# Mutational analysis of a minibinder against a ferric uptake regulation protein

The target is the ferric uptake regulation protein from Candidatus Cloacimonadota.

Target sequence: MEDYTKLFDTYLNSRKMKLTASRRLILEAVFSLHEHFDAEQLHQVLRSASQDISLATVYRTLPLLLQAGLIQPSPRPGARGMYEHIWGHPRHAHWVCVRCGAVQETPLDSVDPILAREARNLKFETQETSVEVKGLCWKCQNSANDSQ

Starting binder sequence: QRARREISRLDRELQRLIRRYRRLYRKFRRSSSDGERAEYREELLIELLRILILIRRLERLARQSNGPSRREARRLVRRYMREFMRLKRKARQ

Predicted complex (target, then binder):
């Protein structure tokens, strides 16, 4: 099971939702693509692989992936309405609430030079850096659920 | 040089995914409960999706390559597309 699958499952459970087969297939299509995509591209790939998933289901699942912090809108000019996955090539640390699944991001700019120095010391060729911090967001810290 | 390494990487990964599919297919065929069978079917569909996406990467790499690298990538695309179609038919039953 891929780490992004666990993240999405955790997020869905926090919203009292399930990682259905359709949601799982959409997730896998998203993370198998290397570049930005839109809902129609995602739907076409799923159809080509014999997945009987409606375009409507794709449109309903994309906001869930956004809220889980697994994709973001593409910042590139001309990529309006397109997305890209965050996981696998993060320029940001991801702060994941283990209760609600919300993801906040902080830049890795100040950490990158430290990691580059250590990679040189190890004679290591870095291809990918991922930083994830798990905890409780401010809302969950102040939630009435704490009385449970 | 870069293209050749990437073609080899994709070839190895496709072989790995197909082996994984075959293992899952055997478990699917041996399943005695409807729930267990449905879970294995879901995994088979995920592997088919992963295989197709890697074949599409190989197609793109072929278009971006010249000479021997293009010919090798095209050969692998044809090989893996035939295998994908066979596995797809098995999963739809």
């Amino acid at each position: 099971m891929e780490d992004y699958t666990k993240l999405f499952d955790t997020y869905l459970n926090s919203r009292k939702m399930k990682l259905t087969a359709s949601r799982r297939l959409i997730l896998e299509a998203v993370f198998s693509l290397h570049e930005h995509f839109d809902a129609e591209q995602l739907h076409q790939v799923l159809r080509s692989a014999s997945q009987d998933i409606s375009l409507a289901t794709v449109y309903r699942t994309l906001p869930l992936l956004l809220q889980a912090g697994l994709i973001q809108p593409s910042p590139r000019p001309g990529a309006r309405g397109m997305y890209e996955h965050i996981w696998g090539h993060p320029r940001h640390a991801h702060w994941v609430c283990v209760r609600c699944g919300a993801v906040q991001e902080t830049p890795l700019d100040s950490v990158d030079p430290i990691l580059a120095r250590e990679a040189r010391n190890l004679k290591f060729e870095t291809q990918e850096t991922s930083v994830e911090v798990k905890g409780l967001c401010w809302k969950c810290q102040n939630s009435a659920n704490d009385s449970q | 040089q870069r293209a050749r390494r990437e073609i080899s990487r994709l070839d190895r990964e496709l072989q790995r995914l197909i082996r994984r599919y075959r293992r899952l297919y055997r478990k699917f065929r041996r399943s005695s409960s409807d729930g267990e069978r449905a879970e294995y079917r879901e995994e088979l569909l995920i592997e088919l999706l992963r295989i197709l996406i890697l074949i599409r990467r190989l197609e793109r790499l072929a278009r971006q390559s010249n000479g021997p690298s293009r010919r090798e990538a095209r050969r692998l695309v044809r090989r893996y597309m035939r295998e994908f179609m066979r596995l797809k038919r098995k999963a739809r039953q």

All structures and binding outcomes described here are computational predictions rather than measurements.

## 1. Positions 57 and 88

Carrying R to N at position 57 and K to R at position 88, the binder is predicted to bind less well than the starting sequence, which is the first template. In that template, binder R57 lies against target H34 and hydrogen-bonds to it, while binder K88 rests on target S50. The mutant cannot be placed reliably on the target, so its contacts are unknown and neither mutation can be singled out. Both are discarded.

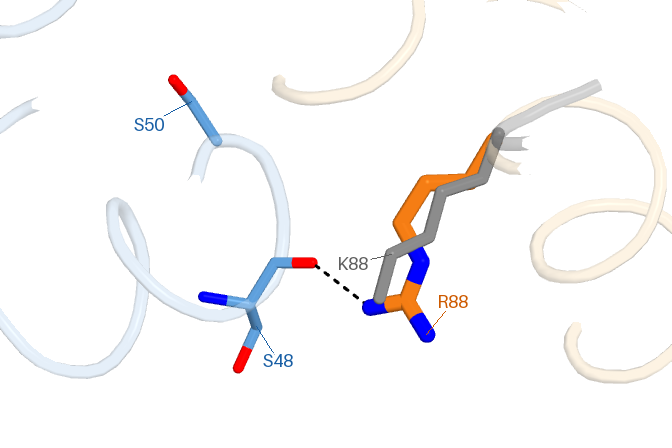
K to R at position 88, with the old side chain in gray, the new one in orange and target S48 and S50 in blue. These views use one predicted model apiece and draw its polar contacts as dashes; the description keeps to bonds found in a majority of the models.

## 2. Positions 53, 56, 66 and 90

Bearing I to V at position 53, R to Q at position 56, N to G at position 66 and K to Q at position 90, the binder has about the same predicted affinity as the template. Its smaller V53 keeps target S32 and exchanges target V45 for L33, while binder L49 picks up V45. Position 56 only grazes the target with either side chain, and positions 66 and 90 make no lasting contact. Packing seems to be redistributed without net gain, and the template stands.

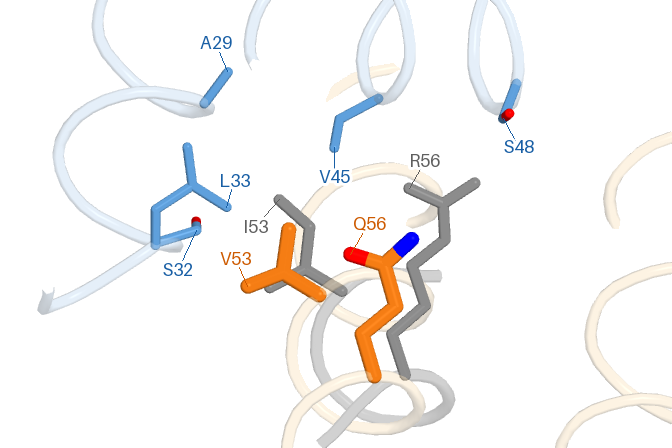
I to V at position 53 and R to Q at position 56, with target S32, L33, V45 and S48.

## 3. Position 42

If E to L at position 42 is introduced, predicted binding rises sharply. The glutamate, in the binder's second helix, contacts target A21; leucine keeps that contact and also reaches target L25, one helical turn further along. Both target residues are nonpolar, so the gain probably comes from covering them with a hydrocarbon side chain in place of a charged one that is costly to remove from water. This design becomes the template.

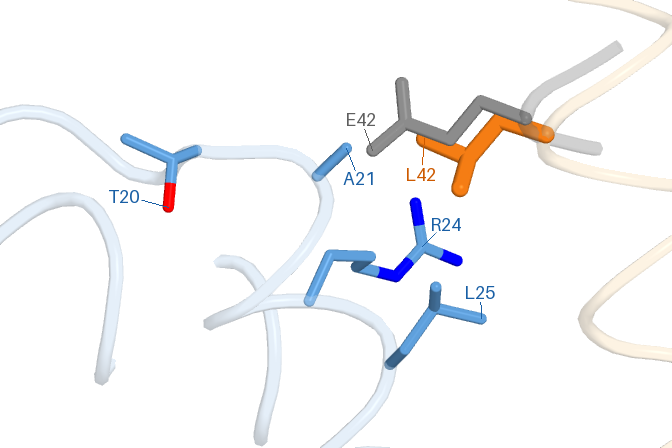
E to L at position 42, with target T20, A21, R24 and L25.

## 4. Position 50

The mutation modeled here is R to K at position 50, and it appears to impair binding. Binder R50 forms a salt bridge with target E28, whereas lysine only brushes target E28 and S32. The positive charge is conserved, which suggests that arginine's longer reach and broad guanidinium group matter in this particular template. R50 is retained.

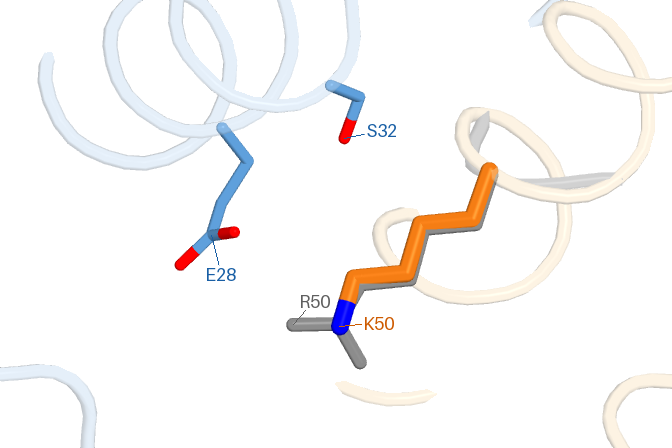
R to K at position 50, with target E28 and S32 and the old binder superimposed on the new pose.

## 5. Positions 45, 46, 52 and 57

The design with L to N at position 45, I to Y at position 46, L to H at position 52 and R to L at position 57 is dropped, as its predicted binding is far worse. In the template, binder L45 meets target Q51, I46 lies on target R24 and E28, L52 covers target S48 and A49, and R57 hydrogen-bonds to target H34. No dependable complex emerges for the mutant. Replacing several aliphatic residues with more polar or bulkier ones plausibly disrupts the second helix's binding face, although the individual effects cannot be separated.

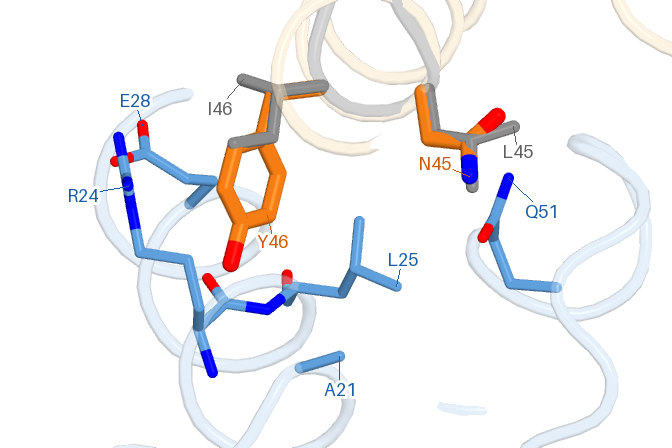
I to Y at position 46 and L to N at position 45, overlaid on the template pose, with target R24, L25, E28 and Q51.

## 6. Positions 42 and 50

The mutant with L to M at position 42 and R to Y at position 50 is expected to bind far less tightly than the template. Its placement is uncertain, so only the old contacts offer a guide: binder L42 against target A21 and L25, and binder R50 paired with target E28. Tyrosine cannot form that salt bridge, and flexible methionine may fit the nonpolar patch less snugly. Either or both could be responsible, and neither is kept.

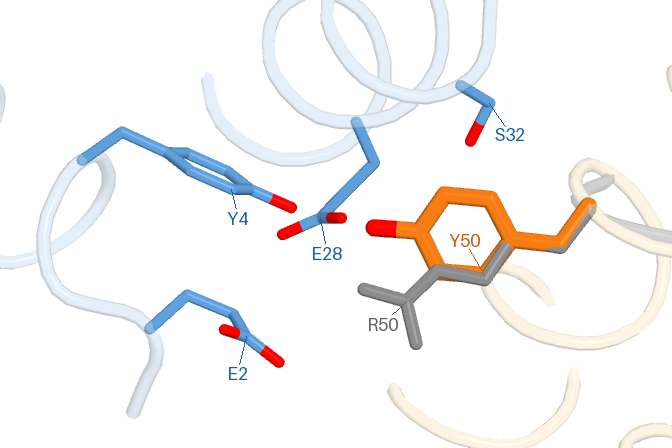
R to Y at position 50, overlaid on the template pose, with target E2, Y4, E28 and S32.

## 7. Positions 49, 56, 60 and 84

Carrying L to F at position 49, R to Y at positions 56 and 60, and F to I at position 84, the binder is severely impaired in predicted binding. The template's L49 sits among target E28, A29, V45, L46 and A49. Its R56 hydrogen-bonds to target S48, its R60 pairs with target E35, and its F84 skims target S48 and A49. Phenylalanine may be too bulky for the recess around position 49, but with several mutations and no trustworthy model of the complex, this remains conjecture. The template is unchanged.

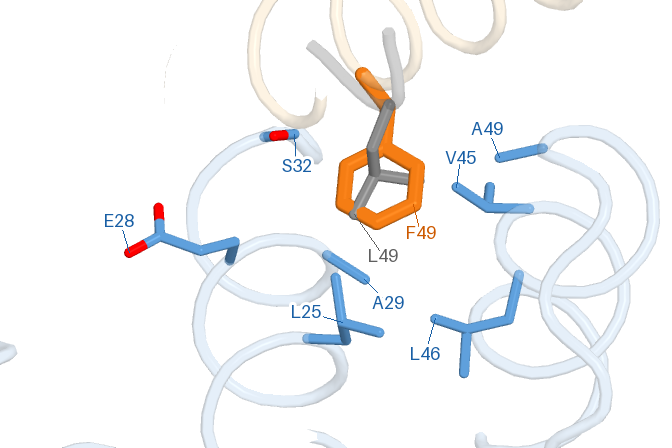
L to F at position 49, with target L25, E28, A29, V45, L46 and A49.

## 8. Positions 52, 53, 64 and 80

Bearing L to V at position 52, I to V at position 53, Q to E at position 64 and Y to H at position 80, the binder is predicted to bind more strongly. Binder V52 keeps target S48 but releases A49, which binder K88 now contacts. Binder V53 adds target L33 to S32 and V45, and binder L49 shifts from target E28 and A29 toward L25. Positions 64 and 80 have no persistent contact before or after.

The shorter side chains may let the helix settle differently against the nonpolar surface. However, V53 also appears in design 2 without benefit, so the credit belongs to the combination. All four mutations enter the template.

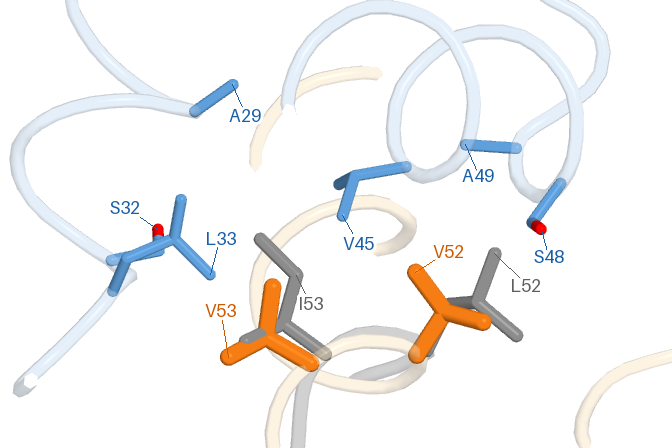
I to V at position 53 and L to V at position 52, with target S32, L33, V45, S48 and A49.

## 9. Positions 49 and 56

If L to K at position 49 and R to M at position 56 are made together, predicted binding falls steeply. In the template, binder L49 is surrounded by target L25, V45, L46 and A49, and binder R56 leans on target V45. The mutant has no well-defined binding mode. Burying a lysine charge among nonpolar residues is the likeliest cause, though a contribution from M56 cannot be excluded. Both mutations are set aside.

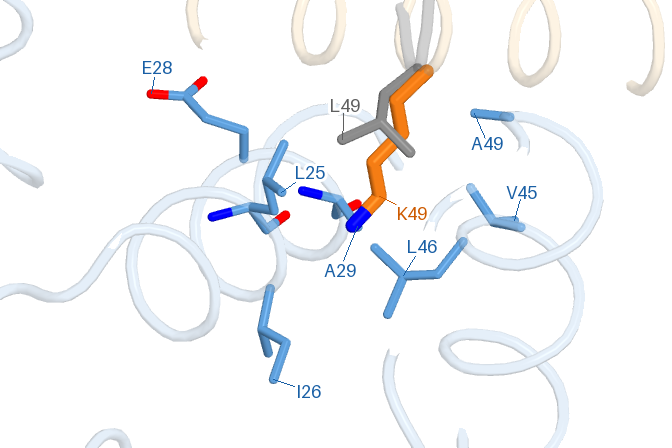
L to K at position 49, overlaid on the template pose, with target L25, A29, V45, L46 and A49.

## 10. Positions 45 and 49

Modeled next are L to Q at position 45 and L to I at position 49, which together appear to enhance binding. Binder Q45 stays on target Q51 and gives up L25. Binder I49 keeps target L25 and L46, gains A29, and leaves V45 and A49. Isoleucine's branching may suit this recess, and glutamine is a reasonable neighbor for the polar Q51, but neither effect is isolated.

The contacts explain the gain only in part, since hydrogen bonds from binder R57 to target H34 and from binder R92 to target S50 are lost. This design becomes the template.

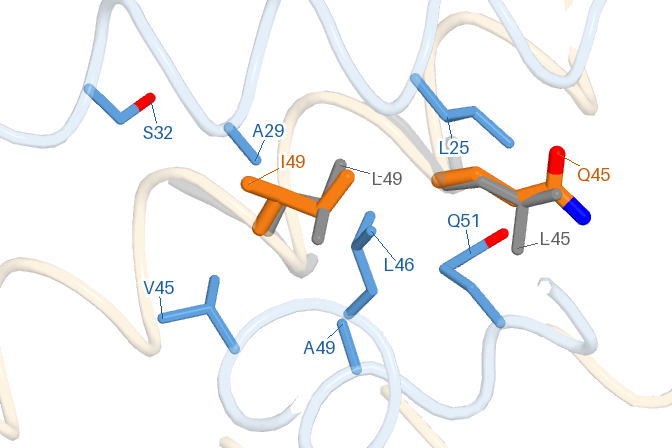
L to I at position 49 and L to Q at position 45, with target L25, A29, V45, L46, A49 and Q51.

## 11. Positions 46 and 51

The design with I to L at position 46 and I to M at position 51 brings no clear gain or loss in predicted binding. Binder L46 retains target R24 and E28 and adds L25, while position 51 engages the target in neither form. Binder I49 and R50 gain packing against target E28, but R50 also approaches the positively charged target R24. These effects may offset one another, and the template is kept.

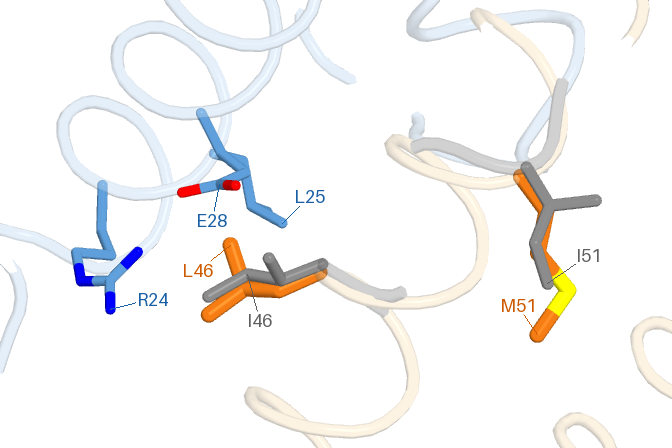
I to L at position 46 and I to M at position 51, with target R24, L25 and E28.

## 12. Position 60

The mutant with R to N at position 60 is expected to bind much as the template does. Binder R60 forms a salt bridge with target E35, and asparagine replaces it with no stable contact. The bridge therefore seems to contribute little, perhaps because water competes effectively for charges at this target loop. The mutation is not adopted.

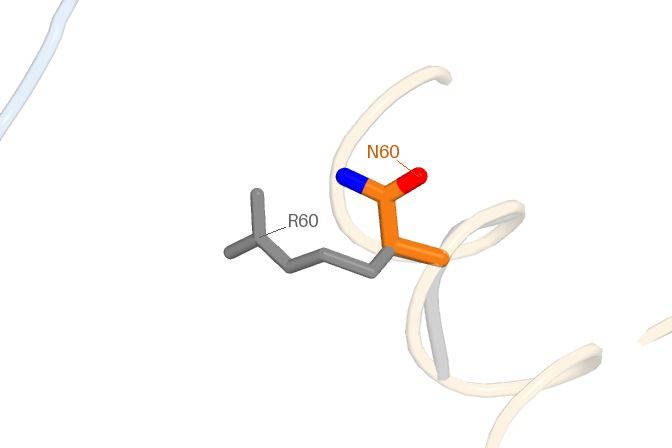
R to N at position 60, with the old binder superimposed on the new pose and no target residue near enough to draw.

## 13. Position 2

Carrying R to A at position 2, the binder is essentially unchanged in predicted binding. This position lies in the first helix, and neither side chain maintains contact with the target. Elsewhere, binder L42 gains target R24 and binder R57 gains target H34, with no evident benefit. The template keeps R2.

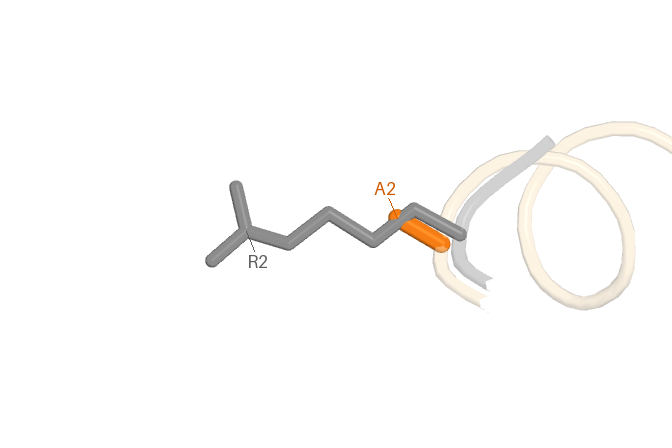
R to A at position 2, with no target residue near enough to draw.

## 14. Positions 42 and 45

Bearing L to G at position 42 and Q to H at position 45, the binder is predicted to bind far more weakly. Where binder L42 covers target A21 and L25, glycine scarcely reaches L25. Binder H45 loses target Q51 and only grazes target L25 and A49. A salt bridge from binder E43 to target R24 and a hydrogen bond from binder R57 to target H34 reappear but do not compensate.

Lost hydrophobic packing at position 42 would agree with design 3, although glycine's tendency to destabilize helices and the histidine may also contribute. The design is rejected.

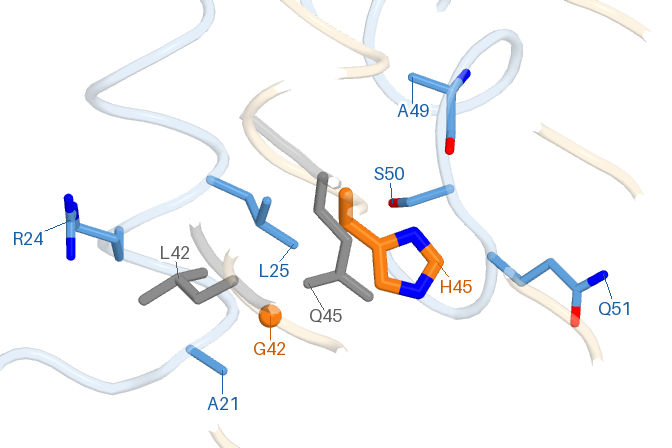
Q to H at position 45 and L to G at position 42, with target A21, R24, L25, A49 and Q51.

## 15. Position 46

If I to L at position 46 is made alone, predicted binding stays about level. As in design 11, leucine adds target L25 to R24 and E28, and binder I49 and R50 gain contact with target E28. The like-charge approach does not recur, so it is unlikely to have masked a gain there. The two isomers seem interchangeable at this position, and I46 remains.

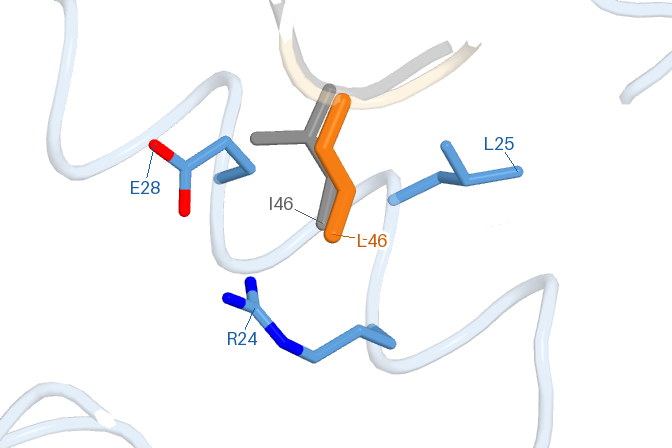
I to L at position 46, with target R24, L25 and E28.

## 16. Positions 50 and 56

The mutations modeled here are R to K at position 50 and R to L at position 56, and they appear to leave binding largely unaffected. Binder R50 forms salt bridges with target E2 and E28, whereas lysine makes only glancing contact with target E28 and S32. Position 56 also loosens its contact with target V45.

The contacts do not explain why lysine is tolerated here but not in design 4. The altered template may depend less on R50, or L56 may compensate indirectly. Neither mutation is carried forward.

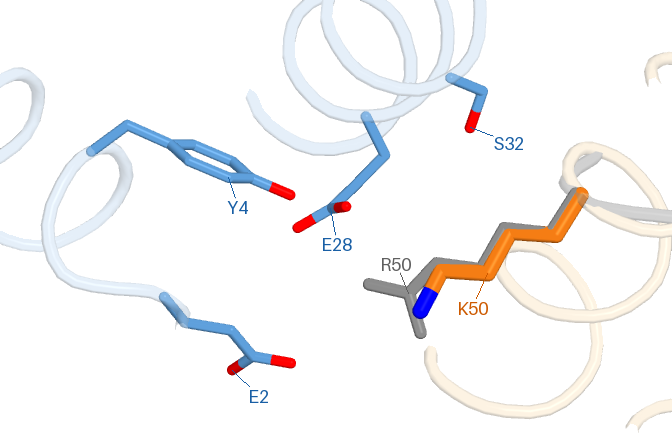
R to K at position 50, with target E2, Y4, E28 and S32.

## What the predictions favor

The best design overall is design 10, which is predicted to bind far better than the starting binder. It combines L42 from design 3 and V52, V53, E64 and H80 from design 8 with its own Q45 and I49.

Final binder sequence: QRARREISRLDRELQRLIRRYRRLYRKFRRSSSDGERAEYRLELQIELIRIVVLIRRLERLARESNGPSRREARRLVRRHMREFMRLKRKARQ

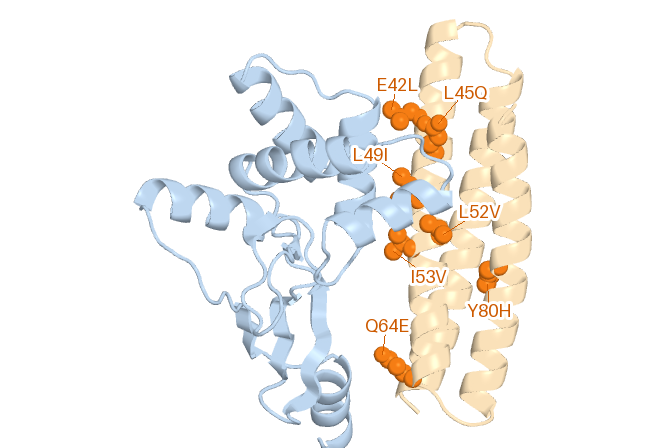
The final complex, with the target in pale blue, the binder in pale orange and side chains that differ from the start as orange spheres.

The confidently modeled interface runs mainly along the binder's second helix, and the predictions favor medium-sized aliphatic residues at its core. The clearest case is leucine at position 42, covering target A21 and L25. With support from combined mutations, they also favor isoleucine at position 49 against target L25, A29 and L46, valine at position 52 against target S48, and valine at position 53 against target S32, L33 and V45. Position 46 accepts isoleucine or leucine over target R24 and E28.

Around this core, binder Q45 meets target Q51 and binder R56 rests on target V45. From the third helix, F84 contacts target S48, while K88 hydrogen-bonds to the S48 backbone and lies against target A49 and S50. Arginine is the safer choice at position 50, opposite target E2 and E28, although its advantage depends on context. The salt bridge from position 60 and the hydrogen bonds from positions 57 and 92 appear dispensable.

The predictions disfavor glutamate at position 42. They also disfavor designs containing glycine or methionine there, lysine or phenylalanine at position 49, tyrosine at position 50, or several polar replacements along the packing face, though each of these is seen only alongside other mutations. Overall, they favor a closely fitting aliphatic surface on the binder, with polar and charged side chains kept to its edges.